Minibinder variants against thioredoxin-dependent peroxiredoxin

The target is thioredoxin-dependent peroxiredoxin: MMQAAETQKQPAAGTPAPDFSLTTSDGSQISLKDYRGKWVVLYFYPKDFTSGCTMEARNFQRDLAKFEQADAVVLGVSVDTAQSHKDFCAKEGLNFKLLADPDAKVSTEYGSVMDYKGATLAARNTFIVNPKGEIAKVYIGVKPADHSEQVLKDLAELKKS

The starting minibinder is: QSKETRLKFQEALNDFRFYAEGKGTNEADIKDFLKFMRKQEGYFDDDAERMLKRYLKEILKKQ

Predicted starting complex, target first:
């Protein structure tokens, strides 16, 4: 039966990435499986418009052309609404999609939640998903400043395998 | 206080407002927020933290 109170662990490298279907910042609906054949950088973050989350998003935007050249898609996930994501993308000039997970279901499936004063927020974790839909790399407790550059470097190494 | 410190203070104040979502605050909420920010964001200017603590305490005294 259900094991109450146990924290869900992140999916391990080498295992299938949990699929999902979420509304994006542009109002469309996407599923992870739609990205088979491409690499996916799936990053979770706590809250739109906050300083760390803005830095992380800006750094991914700065590097976006390099991810695209590597056949990779960047997707961000937080518990904010799709409208909040739309406003955040407009303010910061983001050209990648942000996904709305307001019930934290997908964040929970990725072991990427935290609590702040009774509210559930996405934790700052990142997953590289390979073109077969498997987890290739897991980053826990990400610090925004150098993260995008490290993901690019690791993606290049993963593609050599 | 330096320009960098003032920018860090304004960022921290903005972050607090977003995480608090307009809810009332007390001194315990300030301490919880600062602990959260150090753990989750991984950076915080010590001078900006002192300014934020002082600013929030001044607001709470006026309540």
């Amino acid at each position: 039966m259900m094991q109450a109170a146990e924290t869900q662990k992140q999916p391990a490298a080498g295992t299938p990435a949990p699929d999902f279907s979420l509304t994006t910042s542009d109002g469309s609906q996407i599923s992870l499986k739609d990205y088979r054949g491409k690499w996916v950088v799936l990053y979770f973050y706590p809250k739109d418009f906050t300083s760390g989350c803005t830095m992380e998003a800006r750094n991914f935007q700065r590097d976006l052309a390099k991810f695209e050249q590597a056949d990779a898609v960047v997707l961000g996930v937080s518990v904010d609404t799709a409208q909040s994501h739309k406003d955040f993308c407009a303010k910061e000039g983001l050209n990648f999609k942000l996904l709305a997970d307001p019930d934290a279901k997908v964040s929970t499936e990725y072991g990427s939640v935290m609590d702040y004063k009774g509210a559930t927020l996405a934790a700052r974790n990142t997953f590289i998903v390979n073109p077969k839909g498997e987890i290739a790399k897991v980053y826990i407790g990400v610090k925004p400043a150098d993260h995008s550059e490290q993901v690019l470097k690791d993606l290049a190494e993963l593609k050599k395998s | 206080q330096s320009k960098e410190t003032r920018l860090k203070f304004q960022e921290a104040l903005n972050d607090f407002r977003f995480y608090a979502e307009g809810k009332g605050t007390n001194e315990a909420d300030i301490k919880d927020f600062l602990k959260f920010m150090r753990k989750q964001e991984g950076y915080f200017d010590d001078d900006a933290e002192r300014m934020l603590k002082r600013y929030l305490k001044e607001i709470l005294k006026k309540q």

All structures and binding outcomes here are computer predictions rather than measurements.

The first design changes N to E at position 14 and Y to I at position 19, and it is predicted to bind far worse than the start. In the binder's first helix, N14 hydrogen bonds to the backbone of target F49, while Y19 lies against target P46, K47, T50, Y116 and L121. Isoleucine may be too short to cover that patch, but the variant has no reliable placement to inspect.

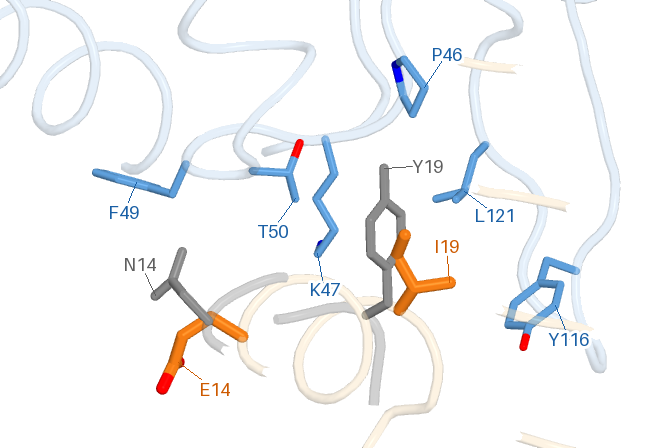
Y to I at position 19 and N to E at position 14, with old side chains gray, new ones orange and target residues, including P46, F49 and Y116, blue. In every panel, a dashed line is a polar contact in that particular model; only those that persist from model to model count as bonds in the text.

Changing Y to W at position 19 and G to W at position 42 is predicted to hurt binding severely. Binder G42, in a loop, only grazes target K143. The larger rings could crowd the interface or strain that loop, though the model cannot place them with confidence.

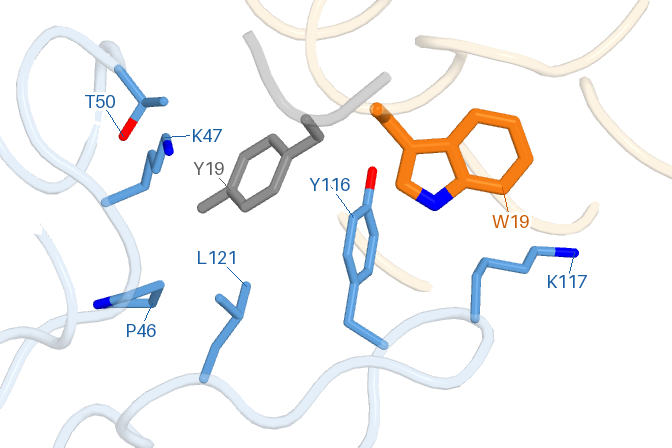
Y to W at position 19, with target P46, K47, T50, Y116, K117 and L121.

With Y to W at position 19 and K to D at position 39, the binder is computed to fall far short of the start. Binder K39 hydrogen bonds to target K143 through its own backbone, which aspartate could in principle also do. No dependable complex emerges, and the recurring tryptophan is the likelier cause.

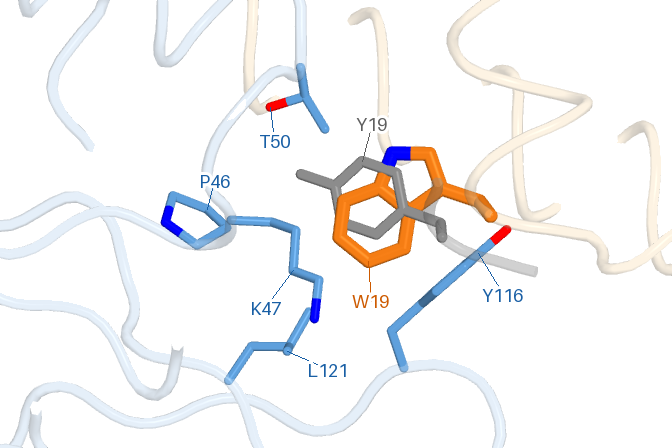
Y to W at position 19, beside target P46, K47, T50, Y116 and L121.

If we introduce Y to F at position 19 and E to P at position 21, we expect looser binding. Phenylalanine keeps the ring but drops the hydroxyl. Binder E21 has no lasting target contact, yet proline there could distort the loop after the first helix. The bound geometry is too uncertain to separate these effects.

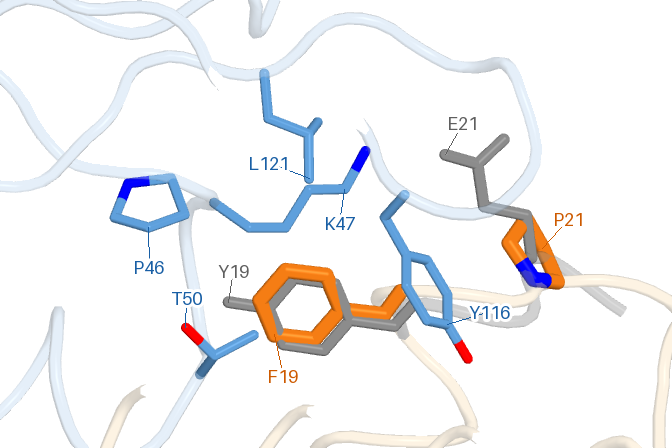
Y to F at position 19 and E to P at position 21, with target residues including T50 and Y116.

The variant with N to K at position 14 and Q to N at position 40 is expected to bind about as well as the start. Binder K14 gives up the hydrogen bond to target F49 and only brushes F49 and S51, while binder N40 rests on target M114 as glutamine does. Binder F33 replaces Y19 against target Y116, and binder E11 gains a hydrogen bond to target S51. These shifts may cancel, and neither mutation is kept.

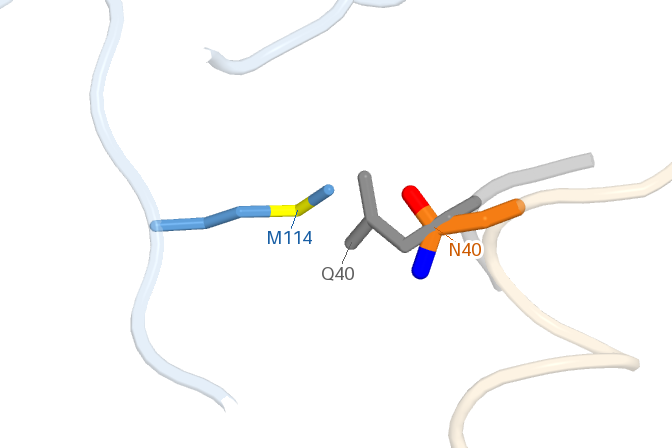
Q to N at position 40, next to target M114.

According to the structural model, Y to I at position 19 with E to F at position 41 decreases binding. Binder E41 forms a salt bridge with target R124 and a hydrogen bond to the backbone of target G52. A phenylalanine side chain can supply neither, and the ring at position 19 is gone too. The new contacts remain unresolved.

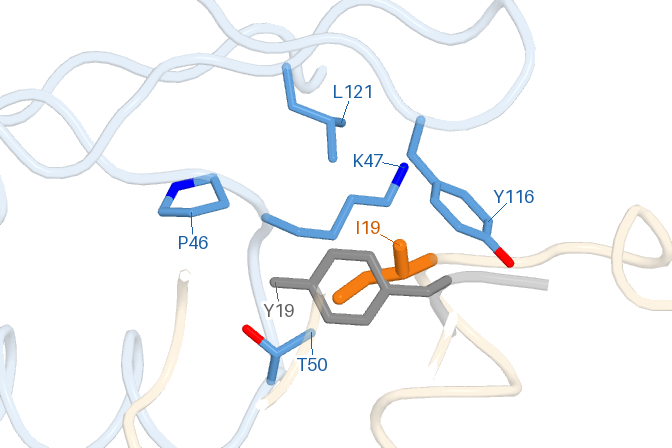
Y to I at position 19, among target P46, K47, T50, Y116 and L121.

The design with D to Y at position 32 and Y to F at position 43 is predicted to bind better than the start. In the binder's second helix, D32 forms a salt bridge with target K117. Tyrosine instead lies against target Y116 and K117 and hydrogen bonds to the backbone of target D115 and K117. Neither residue at binder position 43 holds a steady contact, so this fuller engagement of the target loop is the likelier explanation. Both mutations carry forward.

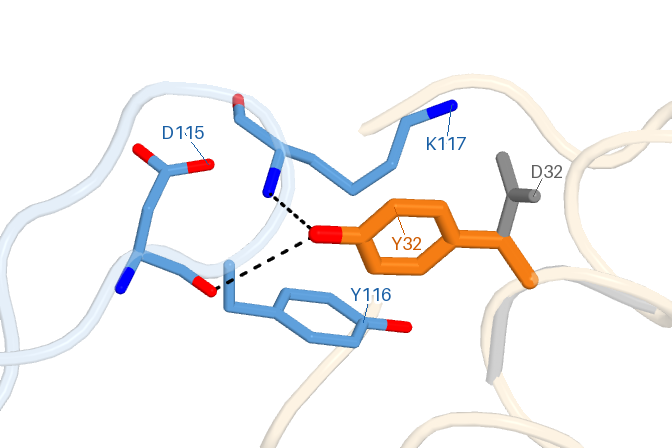
D to Y at position 32, with target D115, Y116 and K117.

Changing E to W at position 11 and F back to Y at position 43 is predicted to help binding greatly. Binder E11 simply rests against target S51, whereas W11 keeps that contact and adds a hydrogen bond to S51 through its own backbone. The restored binder Y43 just brushes the same serine. The broad indole may bury more surface, although these modest changes do not fully explain so large a gain. This becomes the best design so far, carrying W11 and Y32.

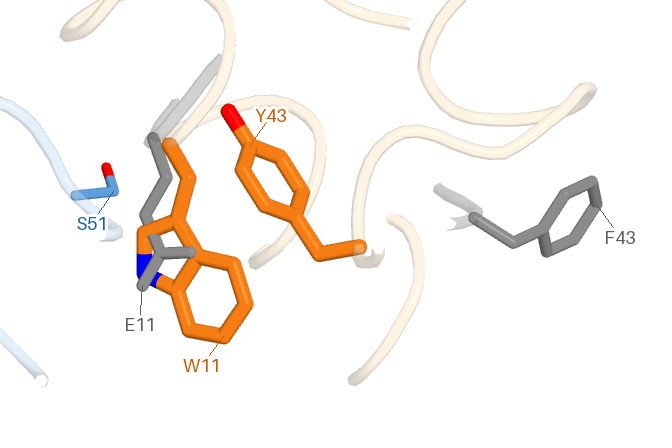
E to W at position 11 and F to Y at position 43, around target S51.

With N to K at position 14 and Y to D at position 32, the binder is computed to underperform the best design so far by a wide margin. Binder D32 recovers the salt bridge to target K117 but loses the ring packing and backbone hydrogen bond on that loop. Binder K14 again lacks the bond to target F49, and binder Y19 leaves target Y116. Charge pairing seems insufficient to offset these losses.

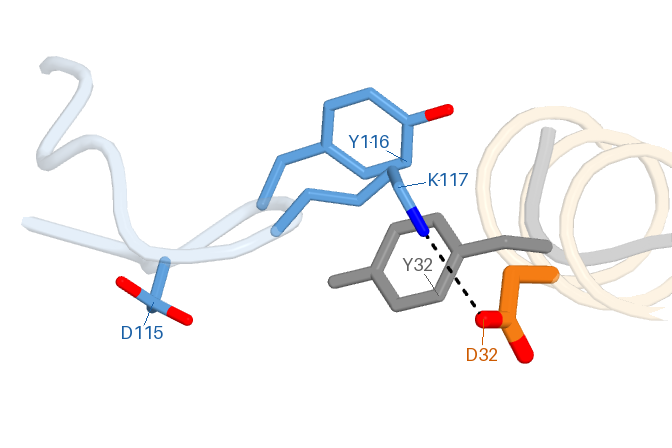
Y to D at position 32, beside target D115, Y116 and K117.

If we introduce F to M at position 18 and Y to D at position 19, we expect much looser binding. Binder F18 leans on target F49, so this design strips neighbouring aromatic rings from the interface. It yields no trustworthy complex, plausibly because burying aspartate near target P46 and L121 is costly.

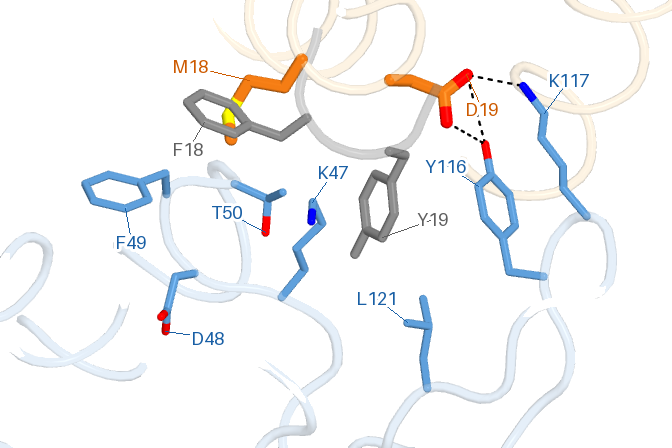
Y to D at position 19 and F to M at position 18, with target residues including F49, T50 and L121.

The variant with Y to I at position 19 and Q to V at position 40 is predicted to bind less avidly than the best design so far. Binder I19 reaches target T50 and Y116 but no longer P46, K47 or L121, while binder V40 stays on target M114. Binder W11 trades its hydrogen bond to target S51 for contact with T54, and binder A20 and K23 settle against target Y116. These adjustments apparently cannot replace the tyrosine's reach.

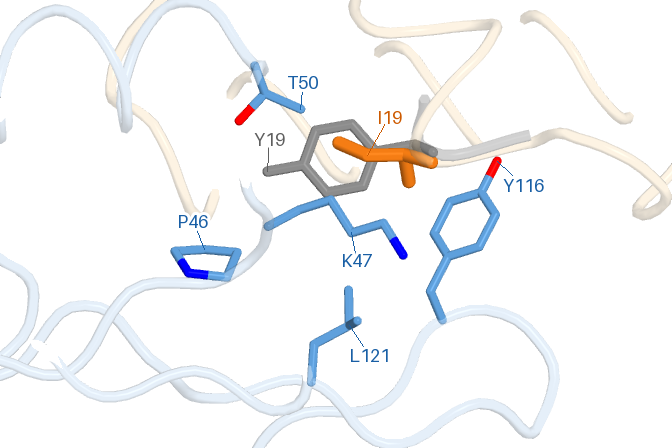
Y to I at position 19, with target P46, K47, T50, Y116 and L121.

According to the model, Y to D at position 32 with Q to N at position 40 decreases binding. Binder N40 preserves the contact with target M114, while binder D32 again exchanges packing and a backbone hydrogen bond for a salt bridge to target K117. Since N40 is tolerated in an earlier pairing, the missing tyrosine is the more plausible cause.

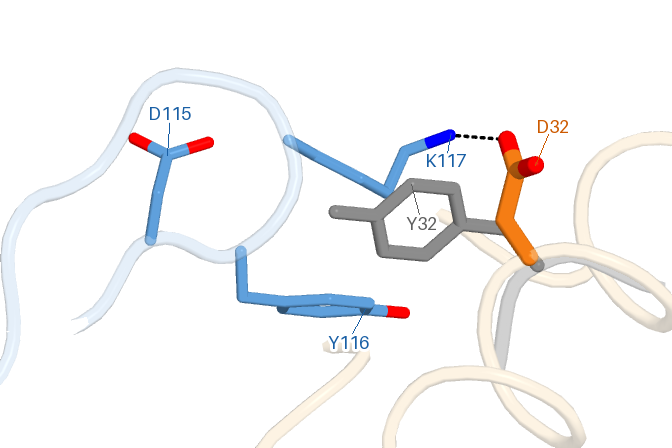
Y to D at position 32, near target D115, Y116 and K117.

The design with D to N at position 29 and F to Y at position 33 is expected to bind far worse than the best design so far. Binder D29 pairs with the charge of target K117, and binder F33 sits against target Y116. Asparagine removes the negative charge, and tyrosine adds a hydroxyl that may not fit. With no reliable placement, either could be responsible.

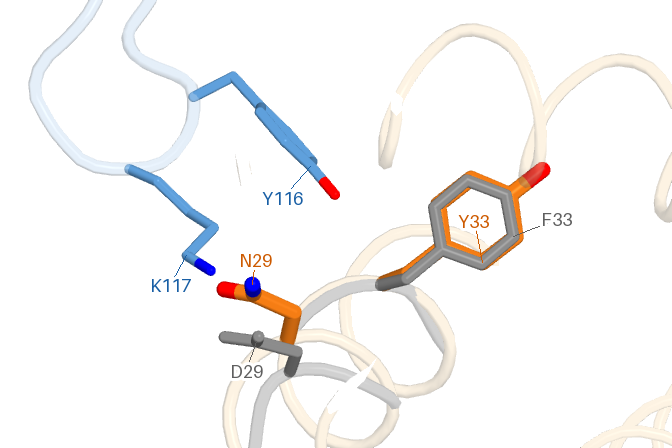
F to Y at position 33 and D to N at position 29, overlaid on the earlier design's pose, with target Y116 and K117.

Changing A to Y at position 20 and Y to Q at position 32 is predicted to hurt binding badly. Binder A20 grazes target Y116, and the much larger Y20 only grazes target K117. Binder Q32 still touches K117 but loses the bond to its backbone and the packing against target Y116, suggesting that a flexible amide substitutes poorly for the ring.

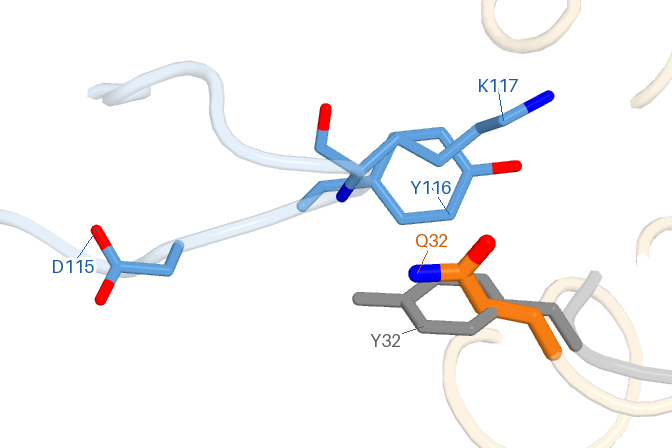
Y to Q at position 32, with target D115, Y116 and K117.

With A to Y at position 20 and Y to W at position 32, the binder is computed to trail far behind the best design so far. Binder W32 retains packing on target Y116 and K117 without the backbone hydrogen bond, and binder Y20 hardly meets Y116. Binder W11 also loses its bond to target S51. Keeping a ring at position 32 is not enough here, so bulk at position 20 may contribute.

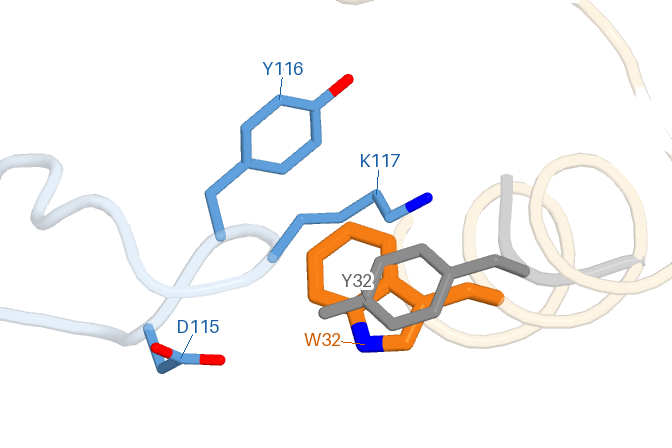
Y to W at position 32, with target D115, Y116 and K117.

If we introduce F to Y at position 36 and E to L at position 41, we expect far looser binding. Binder F36 nestles against target M114 and Y116, a fairly nonpolar site that may disfavor a hydroxyl. Leucine also cannot form the salt bridge from binder E41 to target R124. The model settles on no convincing complex, so both explanations are tentative.

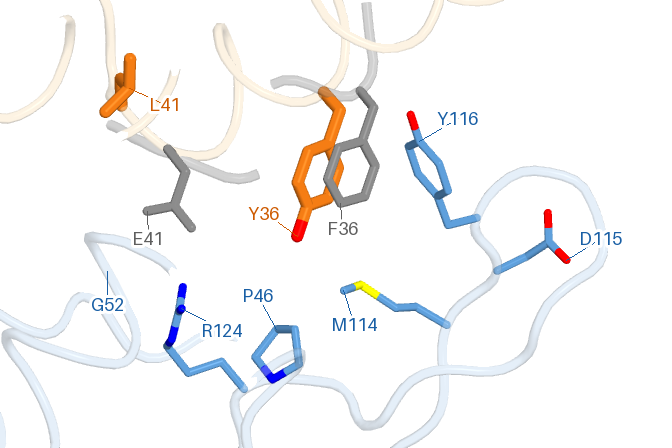
F to Y at position 36 and E to L at position 41, overlaid on the earlier design's pose, with target residues including M114, Y116 and R124.

The variant with Y to D at position 32 and Q to D at position 40 is predicted to bind much less avidly than the best design so far. It removes the ring against target Y116 and K117 and puts a charge where binder Q40 meets target M114. Its placement is uncertain, but it fares worse than the matching design with N40, suggesting that a carboxylate suits this spot less than an amide.

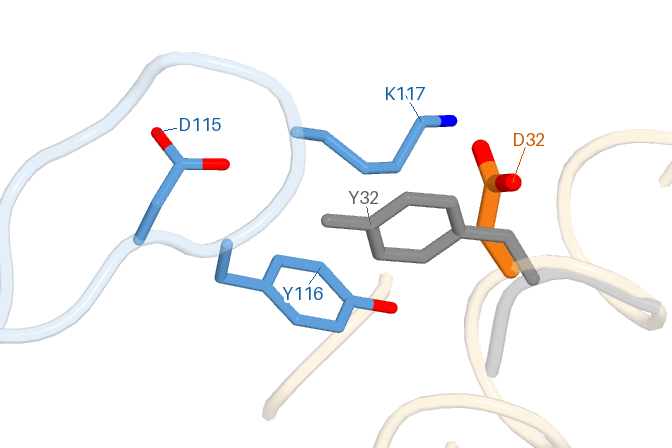
Y to D at position 32, overlaid on the earlier design's pose, with target D115, Y116 and K117.

According to the structural model, F to L at position 18 with G to I at position 24 increases binding. Binder L18 fits against target K47, F49 and T50, where F18 in the best design so far meets only F49. Binder I24 brushes target Y116, whereas glycine has no steady contact. Binder Y19 gains a hydrogen bond to target T50 and yields target Y116 to binder A20. Binder W11 reaches target T54 but loses its bond to S51, and binder Y32 loses its bond to target K117. Leucine may let the first helix seat better, though its effect is not isolated. Both mutations are kept.

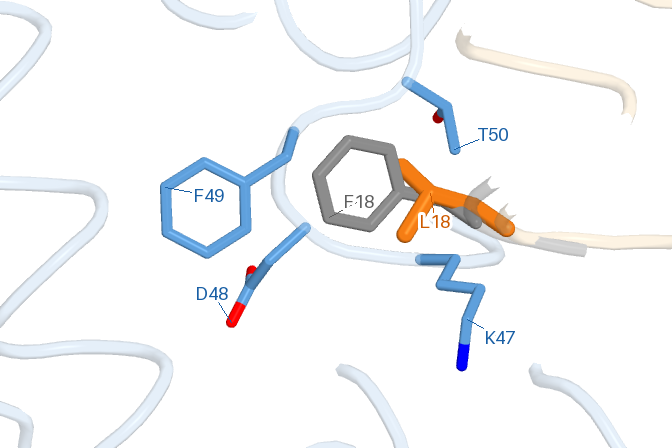
F to L at position 18, with target K47, D48, F49 and T50.

This is the best design overall, predicted to bind far better than the start, from which it differs by W11, L18, I24 and Y32: QSKETRLKFQWALNDFRLYAEGKITNEADIKYFLKFMRKQEGYFDDDAERMLKRYLKEILKKQ

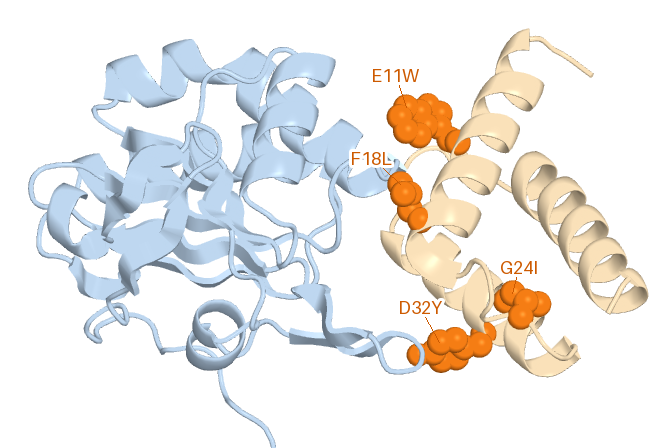
The whole final complex, with the target pale blue, the binder pale orange and side chains that differ from the start as orange spheres.

The predictions favor a first helix that closely follows the target from P46 to T54. On the binder, that means tryptophan at position 11, leucine at 18 and tyrosine at 19, with polar N14 and D15 hydrogen bonding to target F49 and S51. Every design that replaces binder Y19, whether with I, W, F or D, is predicted to bind worse, although each also carries a second mutation.

Around target M114, Y116 and K117, the predictions favor aromatic packing from binder Y32, F33 and F36, with acidic D29 pairing with the target lysine. They also favor keeping binder position 20 small, position 40 a neutral amide and position 41 acidic, within reach of target R124 or K143. Because the mutations come in pairs, the cautions are inferences: avoid aspartate at binder positions 19, 32 and 40, a bulky ring at 20, added hydroxyls at 33 and 36, and loss of the negative charges at 29 and 41.